Student: What chemical problem does this site on a bacterial NUDIX hydrolase pose?

Tutor: It mixes acidic side chains with hydrophobic patches and exposed backbone. A binder has to cover the greasy parts while finding partners for the polar groups it buries. Every structure and binding outcome we discuss is computed, not measured.

Student: Here are the sequences.

The target: MIWRTVSHPPPTTTRDFTATTFVVRDKSTLLLWHNKIGAWFPPGGHIDPNELPEEAALREVAEESGLKVELVTTDTVAGTMGHVRLLHSPVCILLEDIEPGHQHIDLIYFARTIDDRAPSLNLREAARLRWCTWEELGADDIAQDIRVLGRQAIEIVSGARDT

The starting minibinder, our first template: RHQGGLDDDDDEAIVRYMLNQTRLLAEDGEFRQARRMARRVLRNNPGDPDVQAQANGLLEYTDALDAEARAAQ

Computed backbone of the complex, before any changes:
Amino acid sequence: MIWRTVSHPPPTTTRDFTATTFVVRDKSTLLLWHNKIGAWFPPGGHIDPNELPEEAALREVAEESGLKVELVTTDTVAGTMGHVRLLHSPVCILLEDIEPGHQHIDLIYFARTIDDRAPSLNLREAARLRWCTWEELGADDIAQDIRVLGRQAIEIVSGARDT
Amino acid sequence: RHQGGLDDDDDEAIVRYMLNQTRLLAEDGEFRQARRMARRVLRNNPGDPDVQAQANGLLEYTDALDAEARAAQ
Repeated sequence: MIWRTVSHPPPTTTRDFTATTFVVRDKSTLLLWHNKIGAWFPPGGHIDPNELPEEAALREVAEESGLKVELVTTDTVAGTMGHVRLLHSPVCILLEDIEPGHQHIDLIYFARTIDDRAPSLNLREAARLRWCTWEELGADDIAQDIRVLGRQAIEIVSGARDT
Repeated sequence: RHQGGLDDDDDEAIVRYMLNQTRLLAEDGEFRQARRMARRVLRNNPGDPDVQAQANGLLEYTDALDAEARAAQ
């Protein structure tokens, strides 16, 4: 380690807020092929300025898959709050290391499809769409966070429908 | 179109992401995935010597970690 030190400003870590949605249909979750990275990801992206996180979640799903979905949330808080509006809560929030000095605060949502149409939006960057079953998420080329969250999305969204 | 918040039109940001993820995967013991990602960086950036050097350095790093992990078992 360098023994000589001088006072200098600390490195600044920057963080962006993102929203990612695990869409569930027929005991499967939707993944998109990111052509340049060469990996499967759920729909998601940056939350735009002045955009609500739940709006970003729905927008990214629509832009990347053409699907209309409804968010599934576990209410731990109930009741009305007067003029204050309760938003859909993410099921969890991840801190993701993107590159040295930059992280994403990724708000994770689960959703179900509103209609039975196939994903029809495969317009740019040769994005491929795939409905992965619980078992298929176990493949060794699926990232650990996607496996863990995708499997839980399938279980929670499919189970909620049965009740 | 930003999967994980990455802009598909910003090739330098995508490369930085992939190199960082390669290192994280290797340090997590996911050696096959780390190598796959590093090799994709090499294929997609053939004319960039700095990117080539970084991706090859990460392949060497991954091989060293893999060897250490096997020796510890």

Each swap changes a binder residue. The first design is p.Ile14Leu, in helix 1, where isoleucine rests against the target's Lys36. What happens?

Tutor: Predicted affinity decreases sharply, and the binder has no reliable placement. Leucine branches differently and may fit poorly, but there are no trustworthy contacts to confirm that.

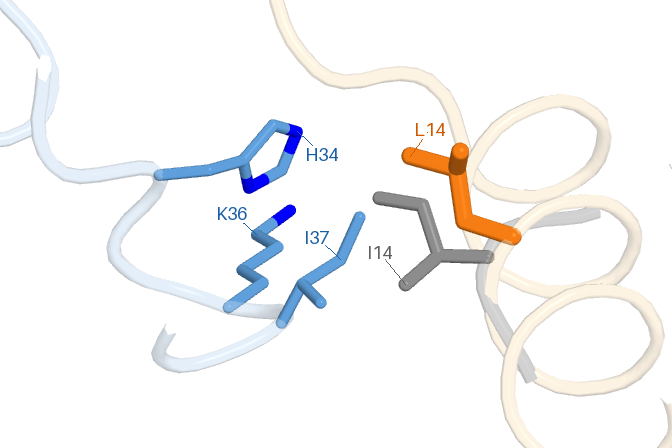
Swap p.Ile14Leu, overlaid on the earlier pose near the target's His34, Lys36 and Ile37, with the old side chain gray, the new one orange and target residues blue. The close-ups each come from a single predicted structure, whose polar contacts are dashed; a bond that most other predictions lack is treated as absent in the text.

Student: What about p.Gly5Ser with p.Arg32Met? Gly5, in the N-terminal loop, hydrogen-bonds through its backbone to the target's His46, and Arg32, in helix 2, forms a salt bridge with the target's Asp140.

Tutor: Predicted affinity holds steady, so the template stays. Ser5 bonds to the target's His104 as binder Gly4 lets go of it, and Met32 lies against Asp140. The new contacts may offset the old.

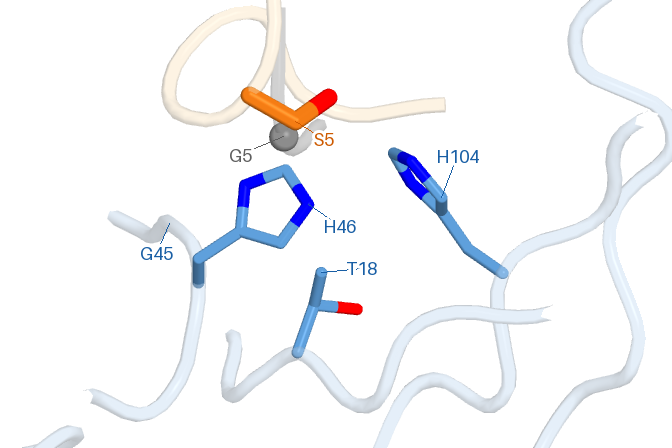
Swap p.Gly5Ser beside the target's Gly45, His46 and His104.

Student: And p.Arg1Asn with p.Arg40Gln? Arg1 pairs with the target's Glu125. Arg40, in helix 2, lies along the target's loop, bonding to the backbone of Asn35, Lys36 and Ile37.

Tutor: This design is predicted to bind much worse. The pose shifts, Asn1 only grazes the target's His46, and Gln40 hardly reaches the loop. Weakening both attachments probably unseats the binder, though we cannot divide the blame.

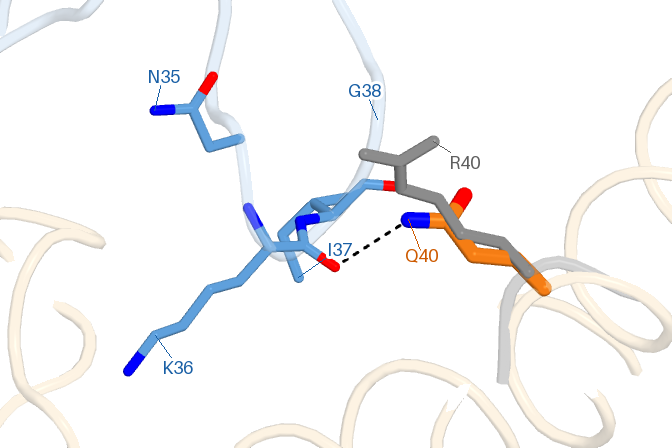
Swap p.Arg40Gln beside the target's Asn35, Lys36, Ile37 and Gly38.

Student: Suppose that loop-binding arginine alone changes, with p.Arg40Asn?

Tutor: Predicted affinity increases, and this becomes the template. Asn40 retains just a hydrogen bond to the backbone of the target's Ile37. A short, neutral amide may suit this spot without bringing positive charge near the target's Lys36.

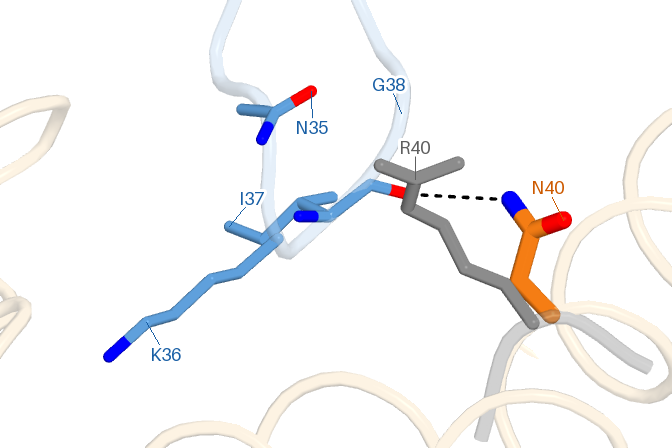
Swap p.Arg40Asn beside the target's loop from Asn35 to Gly38.

Student: How does p.Gln3Ala fare? This loop glutamine touches the target's Leu32, His34 and Phe41.

Tutor: The binding prediction hardly moves, and we keep the template. Ala3 still meets Phe41, so a methyl group seems to suffice.

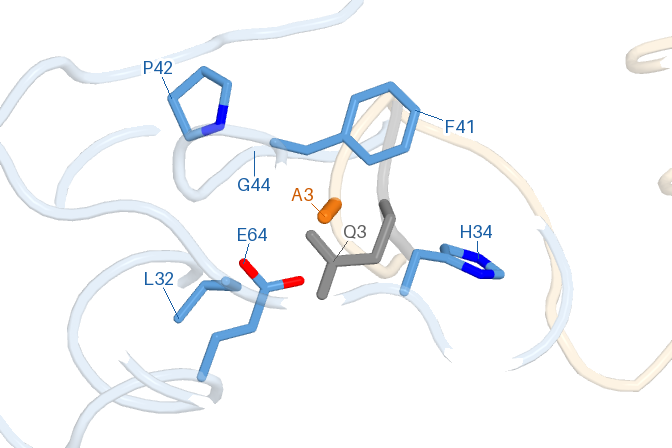
Swap p.Gln3Ala near the target's Leu32, His34 and Phe41.

Student: Consider p.Asn40Asp, at the asparagine bonded to the backbone of the target's Ile37.

Tutor: It is predicted to bind worse. Asp40 only brushes Ile37. Aspartate is about the same size but lacks the amide hydrogens, which suggests that the backbone here needs a donor.

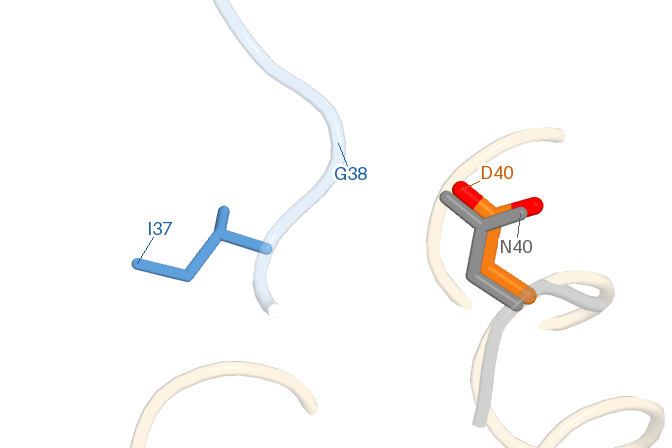
Swap p.Asn40Asp beside the target's Ile37 and Gly38.

Student: Now p.Gly4Arg with p.Asn20Thr. Gly4's backbone bonds to the target's His104, and Asn20, in helix 1, touches the target's Glu99 and Pro100.

Tutor: Predicted affinity increases, and both swaps enter the template. On the target, Arg4 lies against Phe41, forms salt bridges with Glu96 and Asp145, and bonds backbone to backbone with Gly44. Thr20 meets the target's Ile98 and Glu99. Arginine's long stem and charged tip plausibly suit this aromatic and acidic patch, but neither swap is tested alone.

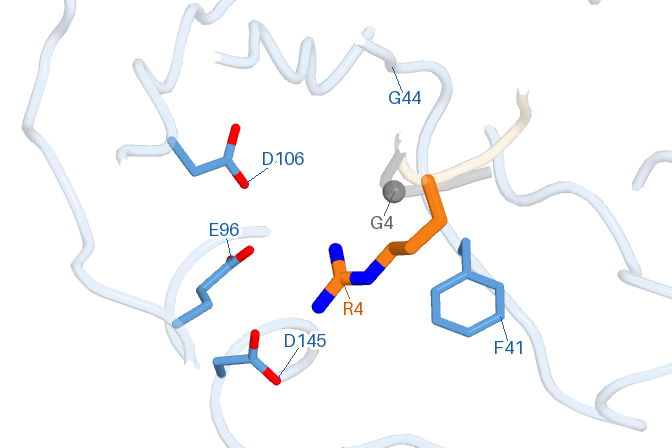
Swap p.Gly4Arg among the target's Phe41, Gly44, Glu96 and Asp145.

Student: What of p.Asp8Pro with p.Asn44Leu? Loop residue Asp8 bonds to the target's His34 and Lys36, close to its like-charged Glu125. Asn44, in helix 2, bonds to that lysine's backbone.

Tutor: There is no real change in predicted affinity, and neither swap is kept. Pro8 preserves the backbone bond to Lys36, and Leu44 leans on the same lysine. Relief from repulsion may balance the lost side-chain bonds.

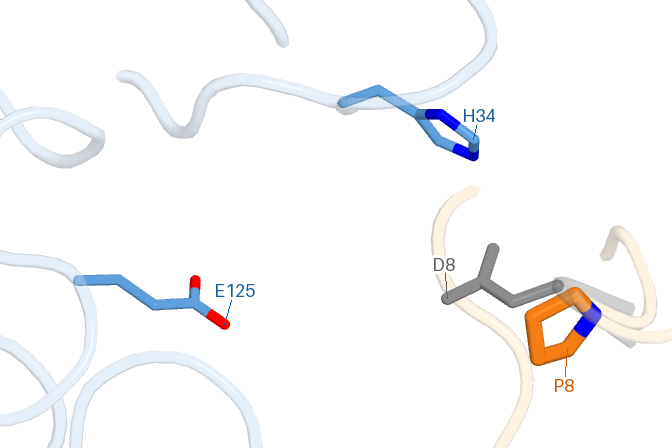
Swap p.Asp8Pro near the target's His34 and Glu125.

Student: What does p.Gln3Ala do on this template, where Gln3 touches the target's His34?

Tutor: Predicted binding is about level, so it is set aside. Ala3 reaches the target's His34 and Phe41, while binder Arg4 exchanges its backbone bond to the target's Gly44 for one to His104. That looks like an even trade.

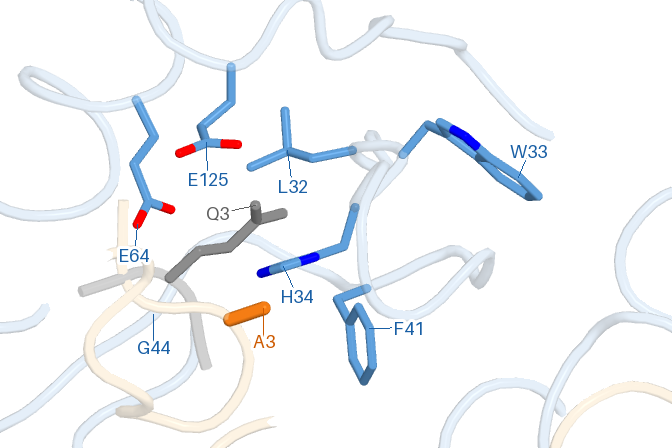
Swap p.Gln3Ala near the target's His34, Phe41 and Gly44.

Student: And p.Asn44Leu alone, at the residue bonded to the backbone of the target's Lys36?

Tutor: Predicted affinity is essentially unchanged, as is the template. Leu44 settles against Lys36 while binder Ile14 loses touch with it. Nonpolar contact can apparently stand in for the hydrogen bond.

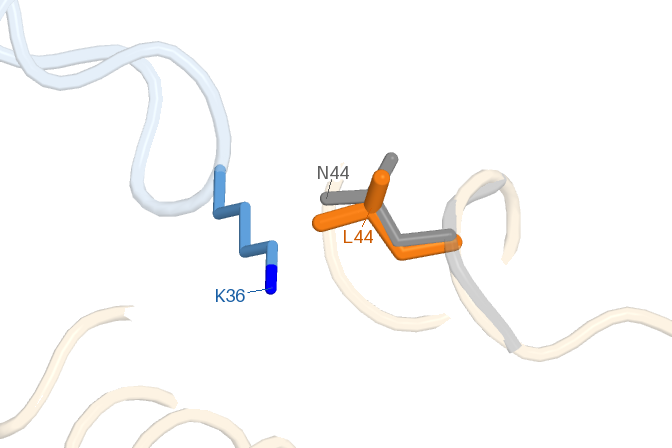
Swap p.Asn44Leu beside the target's Lys36.

Student: Take p.Gln21Val with p.Arg32Lys. Gln21, in helix 1, bonds to the backbone of the target's Asp97, and Arg32 pairs with the target's Asp140.

Tutor: Predicted affinity decreases steeply, and no dependable pose emerges. Valine's side chain cannot hydrogen-bond, and it favors helices less than glutamine. Since methionine was tolerated at 32, I suspect position 21, but this pair cannot settle it.

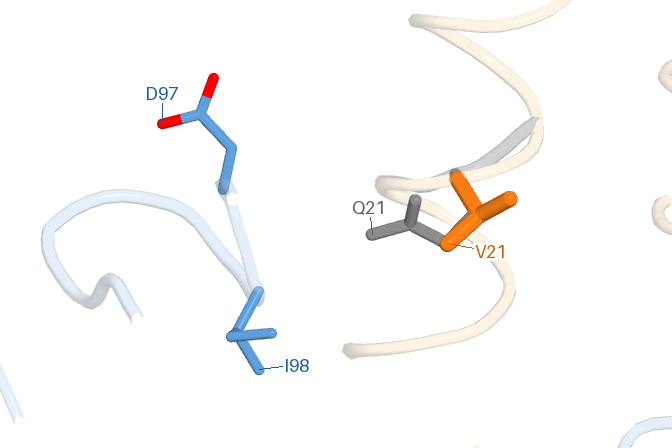
Swap p.Gln21Val, overlaid on the earlier pose beside the target's Asp97 and Ile98.

Student: How about p.Asp8Pro alone, changing the aspartate that bonds to the target's His34 and Lys36?

Tutor: It is predicted to bind about as well as the template, which stays. Pro8 holds the backbone bond to Lys36 and rests against the target's Glu125. The carboxylate seems dispensable.

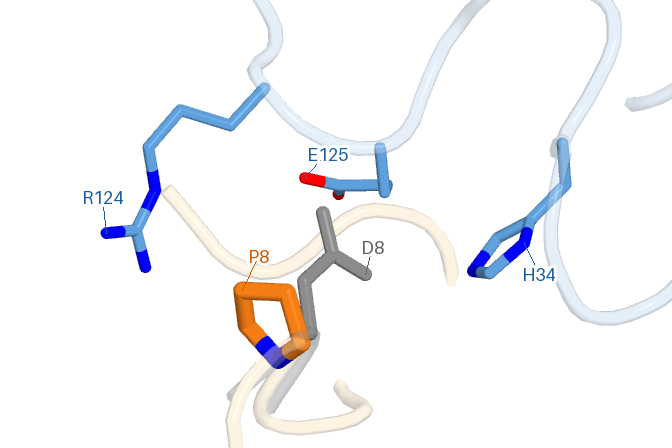
Swap p.Asp8Pro near the target's His34, Arg124 and Glu125.

Student: Then p.Asp50Arg, in helix 3, where aspartate has no lasting contact with the target?

Tutor: The charge reversal leaves predicted affinity much the same and is not adopted. Arg50 also stays clear of the target, probably too distant to matter.

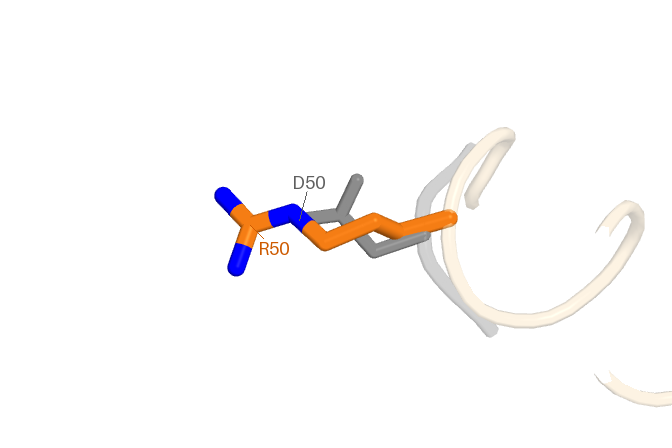
Swap p.Asp50Arg, with no target residue close enough to draw.

Student: What about p.Tyr17Ile with p.Arg32Gln? Tyr17, in helix 1, spans the target's Ile37 and Ile98, and Arg32 has its salt bridge to the target's Asp140.

Tutor: The pair is predicted to bind far worse. Ile17 touches the target's Ile98 and Glu99 but leaves Ile37, and Gln32 scarcely meets Asp140. The pose moves, breaking bonds made by binder Arg4, Gly5 and Asp8. Tyrosine's broad ring may be needed to bridge the isoleucines, although the second swap clouds that reading.

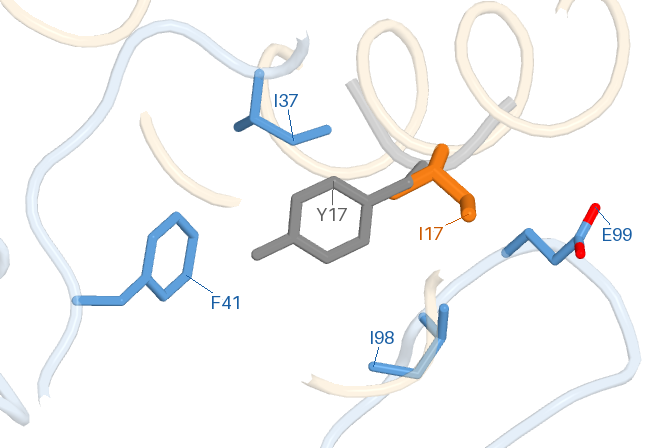
Swap p.Tyr17Ile among the target's Ile37, Phe41, Ile98 and Glu99.

Student: And p.Gln3Ala with p.Asn56Arg? Gln3 touches the target's His34, while Asn56, in helix 3, has no regular partner.

Tutor: Predicted affinity stays put, and so does the template. Ala3 meets the target's Phe41, and Arg56 finds no partner, so the interface seems to gain little.

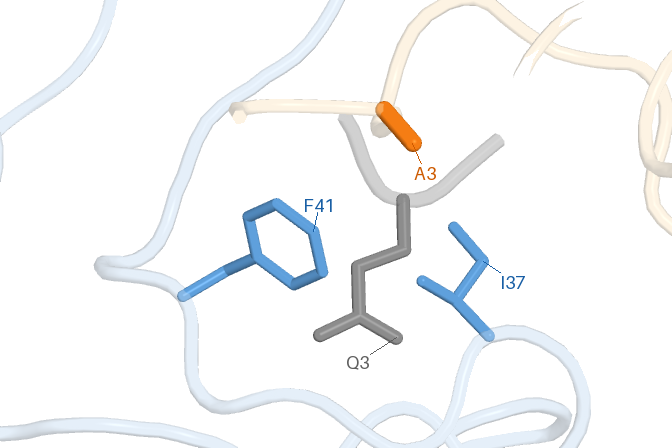
Swap p.Gln3Ala near the target's Ile37 and Phe41, with the old binder overlaid on the new pose.

Student: Consider p.Leu6Ser with p.Asp11Tyr. Loop residue Leu6 grazes the target's Ile37 and Ile98, and Asp11, in helix 1, forms a salt bridge with the target's Lys36.

Tutor: Predicted affinity decreases. Neither new residue keeps hold of the target, the pose shifts, and binder Arg4 comes off the target's Phe41. Losing the charge pair, the hydrophobic cover or both could be responsible.

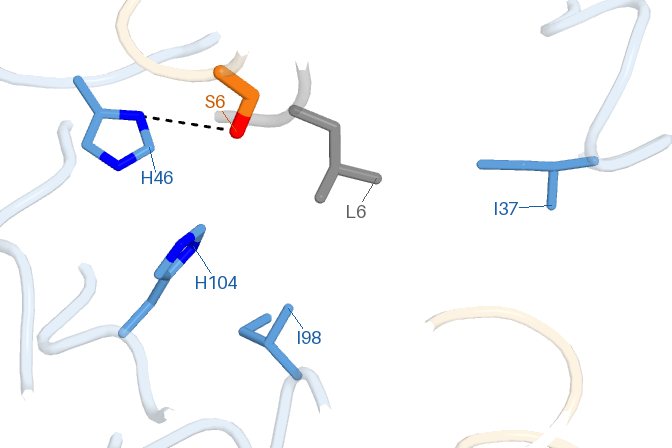
Swap p.Leu6Ser near the target's Ile37, His46, Ile98 and His104.

Student: What happens with p.Tyr17Arg and p.Gln33Ile? Tyr17 covers the target's Ile37 and Ile98, and Gln33, in helix 2, bonds to the backbone of the target's Asp140 and Ile142.

Tutor: There is a large drop in predicted affinity. Arg17 gains a salt bridge to the target's Glu99 but abandons Ile37, and Ile33 lies against the target's Asp141, Ile142 and Ala143. The pose shifts, and the same N-terminal loop bonds break as in the Ile17 design. That recurrence points to the tyrosine, though it is never changed alone.

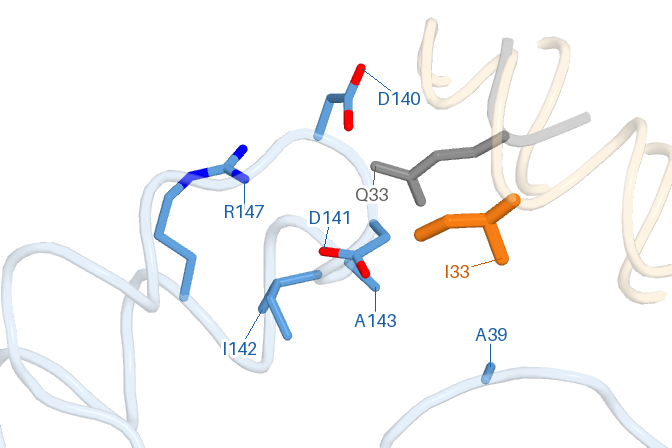
Swap p.Gln33Ile beside the target's Asp140, Asp141, Ile142 and Ala143.

Student: How does p.Gln3Ala do with p.Ala64Arg? Gln3 rests on the target's His34, and Ala64, in helix 3, is off the interface.

Tutor: Predicted binding is comparable, so neither is carried forward. Ala3 still touches His34, and Arg64 has no stable contact, which probably leaves it little to contribute.

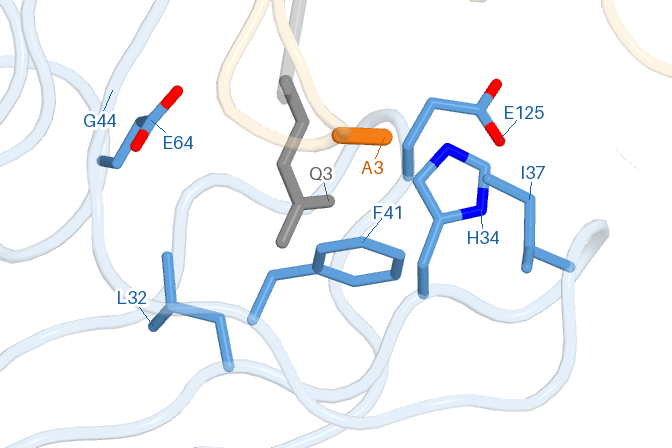
Swap p.Gln3Ala near the target's Leu32, His34 and Phe41.

Student: And p.Gln3Ala with p.Gln52Arg? Gln3 again starts on the target's His34, and Gln52, in helix 3, makes no consistent contact.

Tutor: This design is predicted to bind better and becomes the template. Ala3 touches the target's His34 and Phe41, binder Met37 now meets the target's Ile37, and binder Arg4 moves its backbone bond from the target's Gly44 to His104. Since p.Gln3Ala alone was neutral, Arg52 seems to contribute, perhaps only in combination. It has no steady target contact, so the contacts do not explain how.

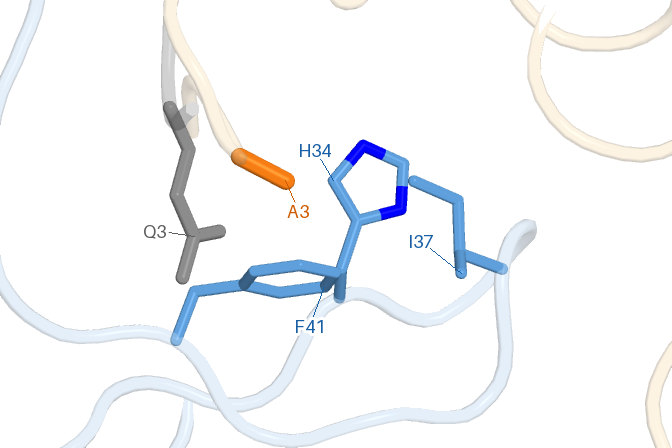
Swap p.Gln3Ala near the target's His34, Ile37 and Phe41, with the old binder overlaid on the new pose.

Student: Which design is best overall?

Tutor: That last one, carrying p.Gln3Ala, p.Gly4Arg, p.Asn20Thr, p.Arg40Asn and p.Gln52Arg. Its modelled interface is confident, and its predicted affinity is far above the start's.

Its sequence: RHARGLDDDDDEAIVRYMLTQTRLLAEDGEFRQARRMARNVLRNNPGDPDVRAQANGLLEYTDALDAEARAAQ

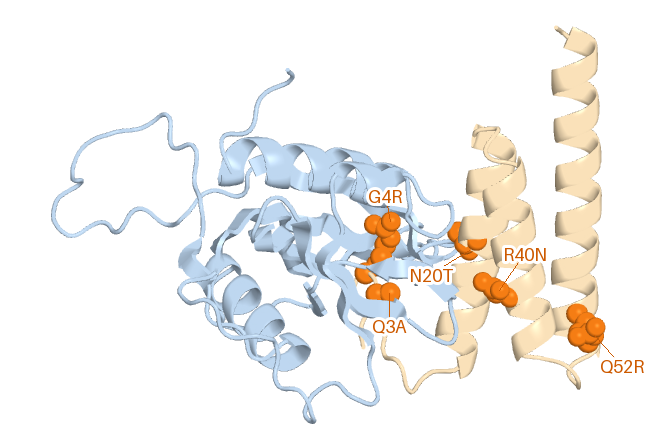
The final complex, with the target pale blue, the binder pale orange and side chains that differ from the start as orange spheres.

Student: So what does this target want from a binder?

Tutor: The predictions most clearly favor a short, neutral hydrogen-bond donor at binder position 40, facing the backbone of the target's Ile37, and isoleucine at 14, against the target's Lys36.

With less certainty, because the swaps came in pairs, they favor arginine at 4 for the target's Phe41, Glu96 and Asp145, along with threonine at 20. They likewise favor an aromatic ring at 17 across the target's Ile37 and Ile98, glutamine at 21 for the backbone of the target's Asp97, and keeping binder Leu6 and Asp11. Binder positions 3, 8 and 44 tolerate the nonpolar replacements tried. Arg52 is worth retaining, but arginines elsewhere on helix 3 bring no predicted gain.

The predictions argue against leucine at 14, aspartate at 40, and changes that pull position 17 off the target's Ile37 or unseat the binder's N-terminal loop, even when they offer a new salt bridge.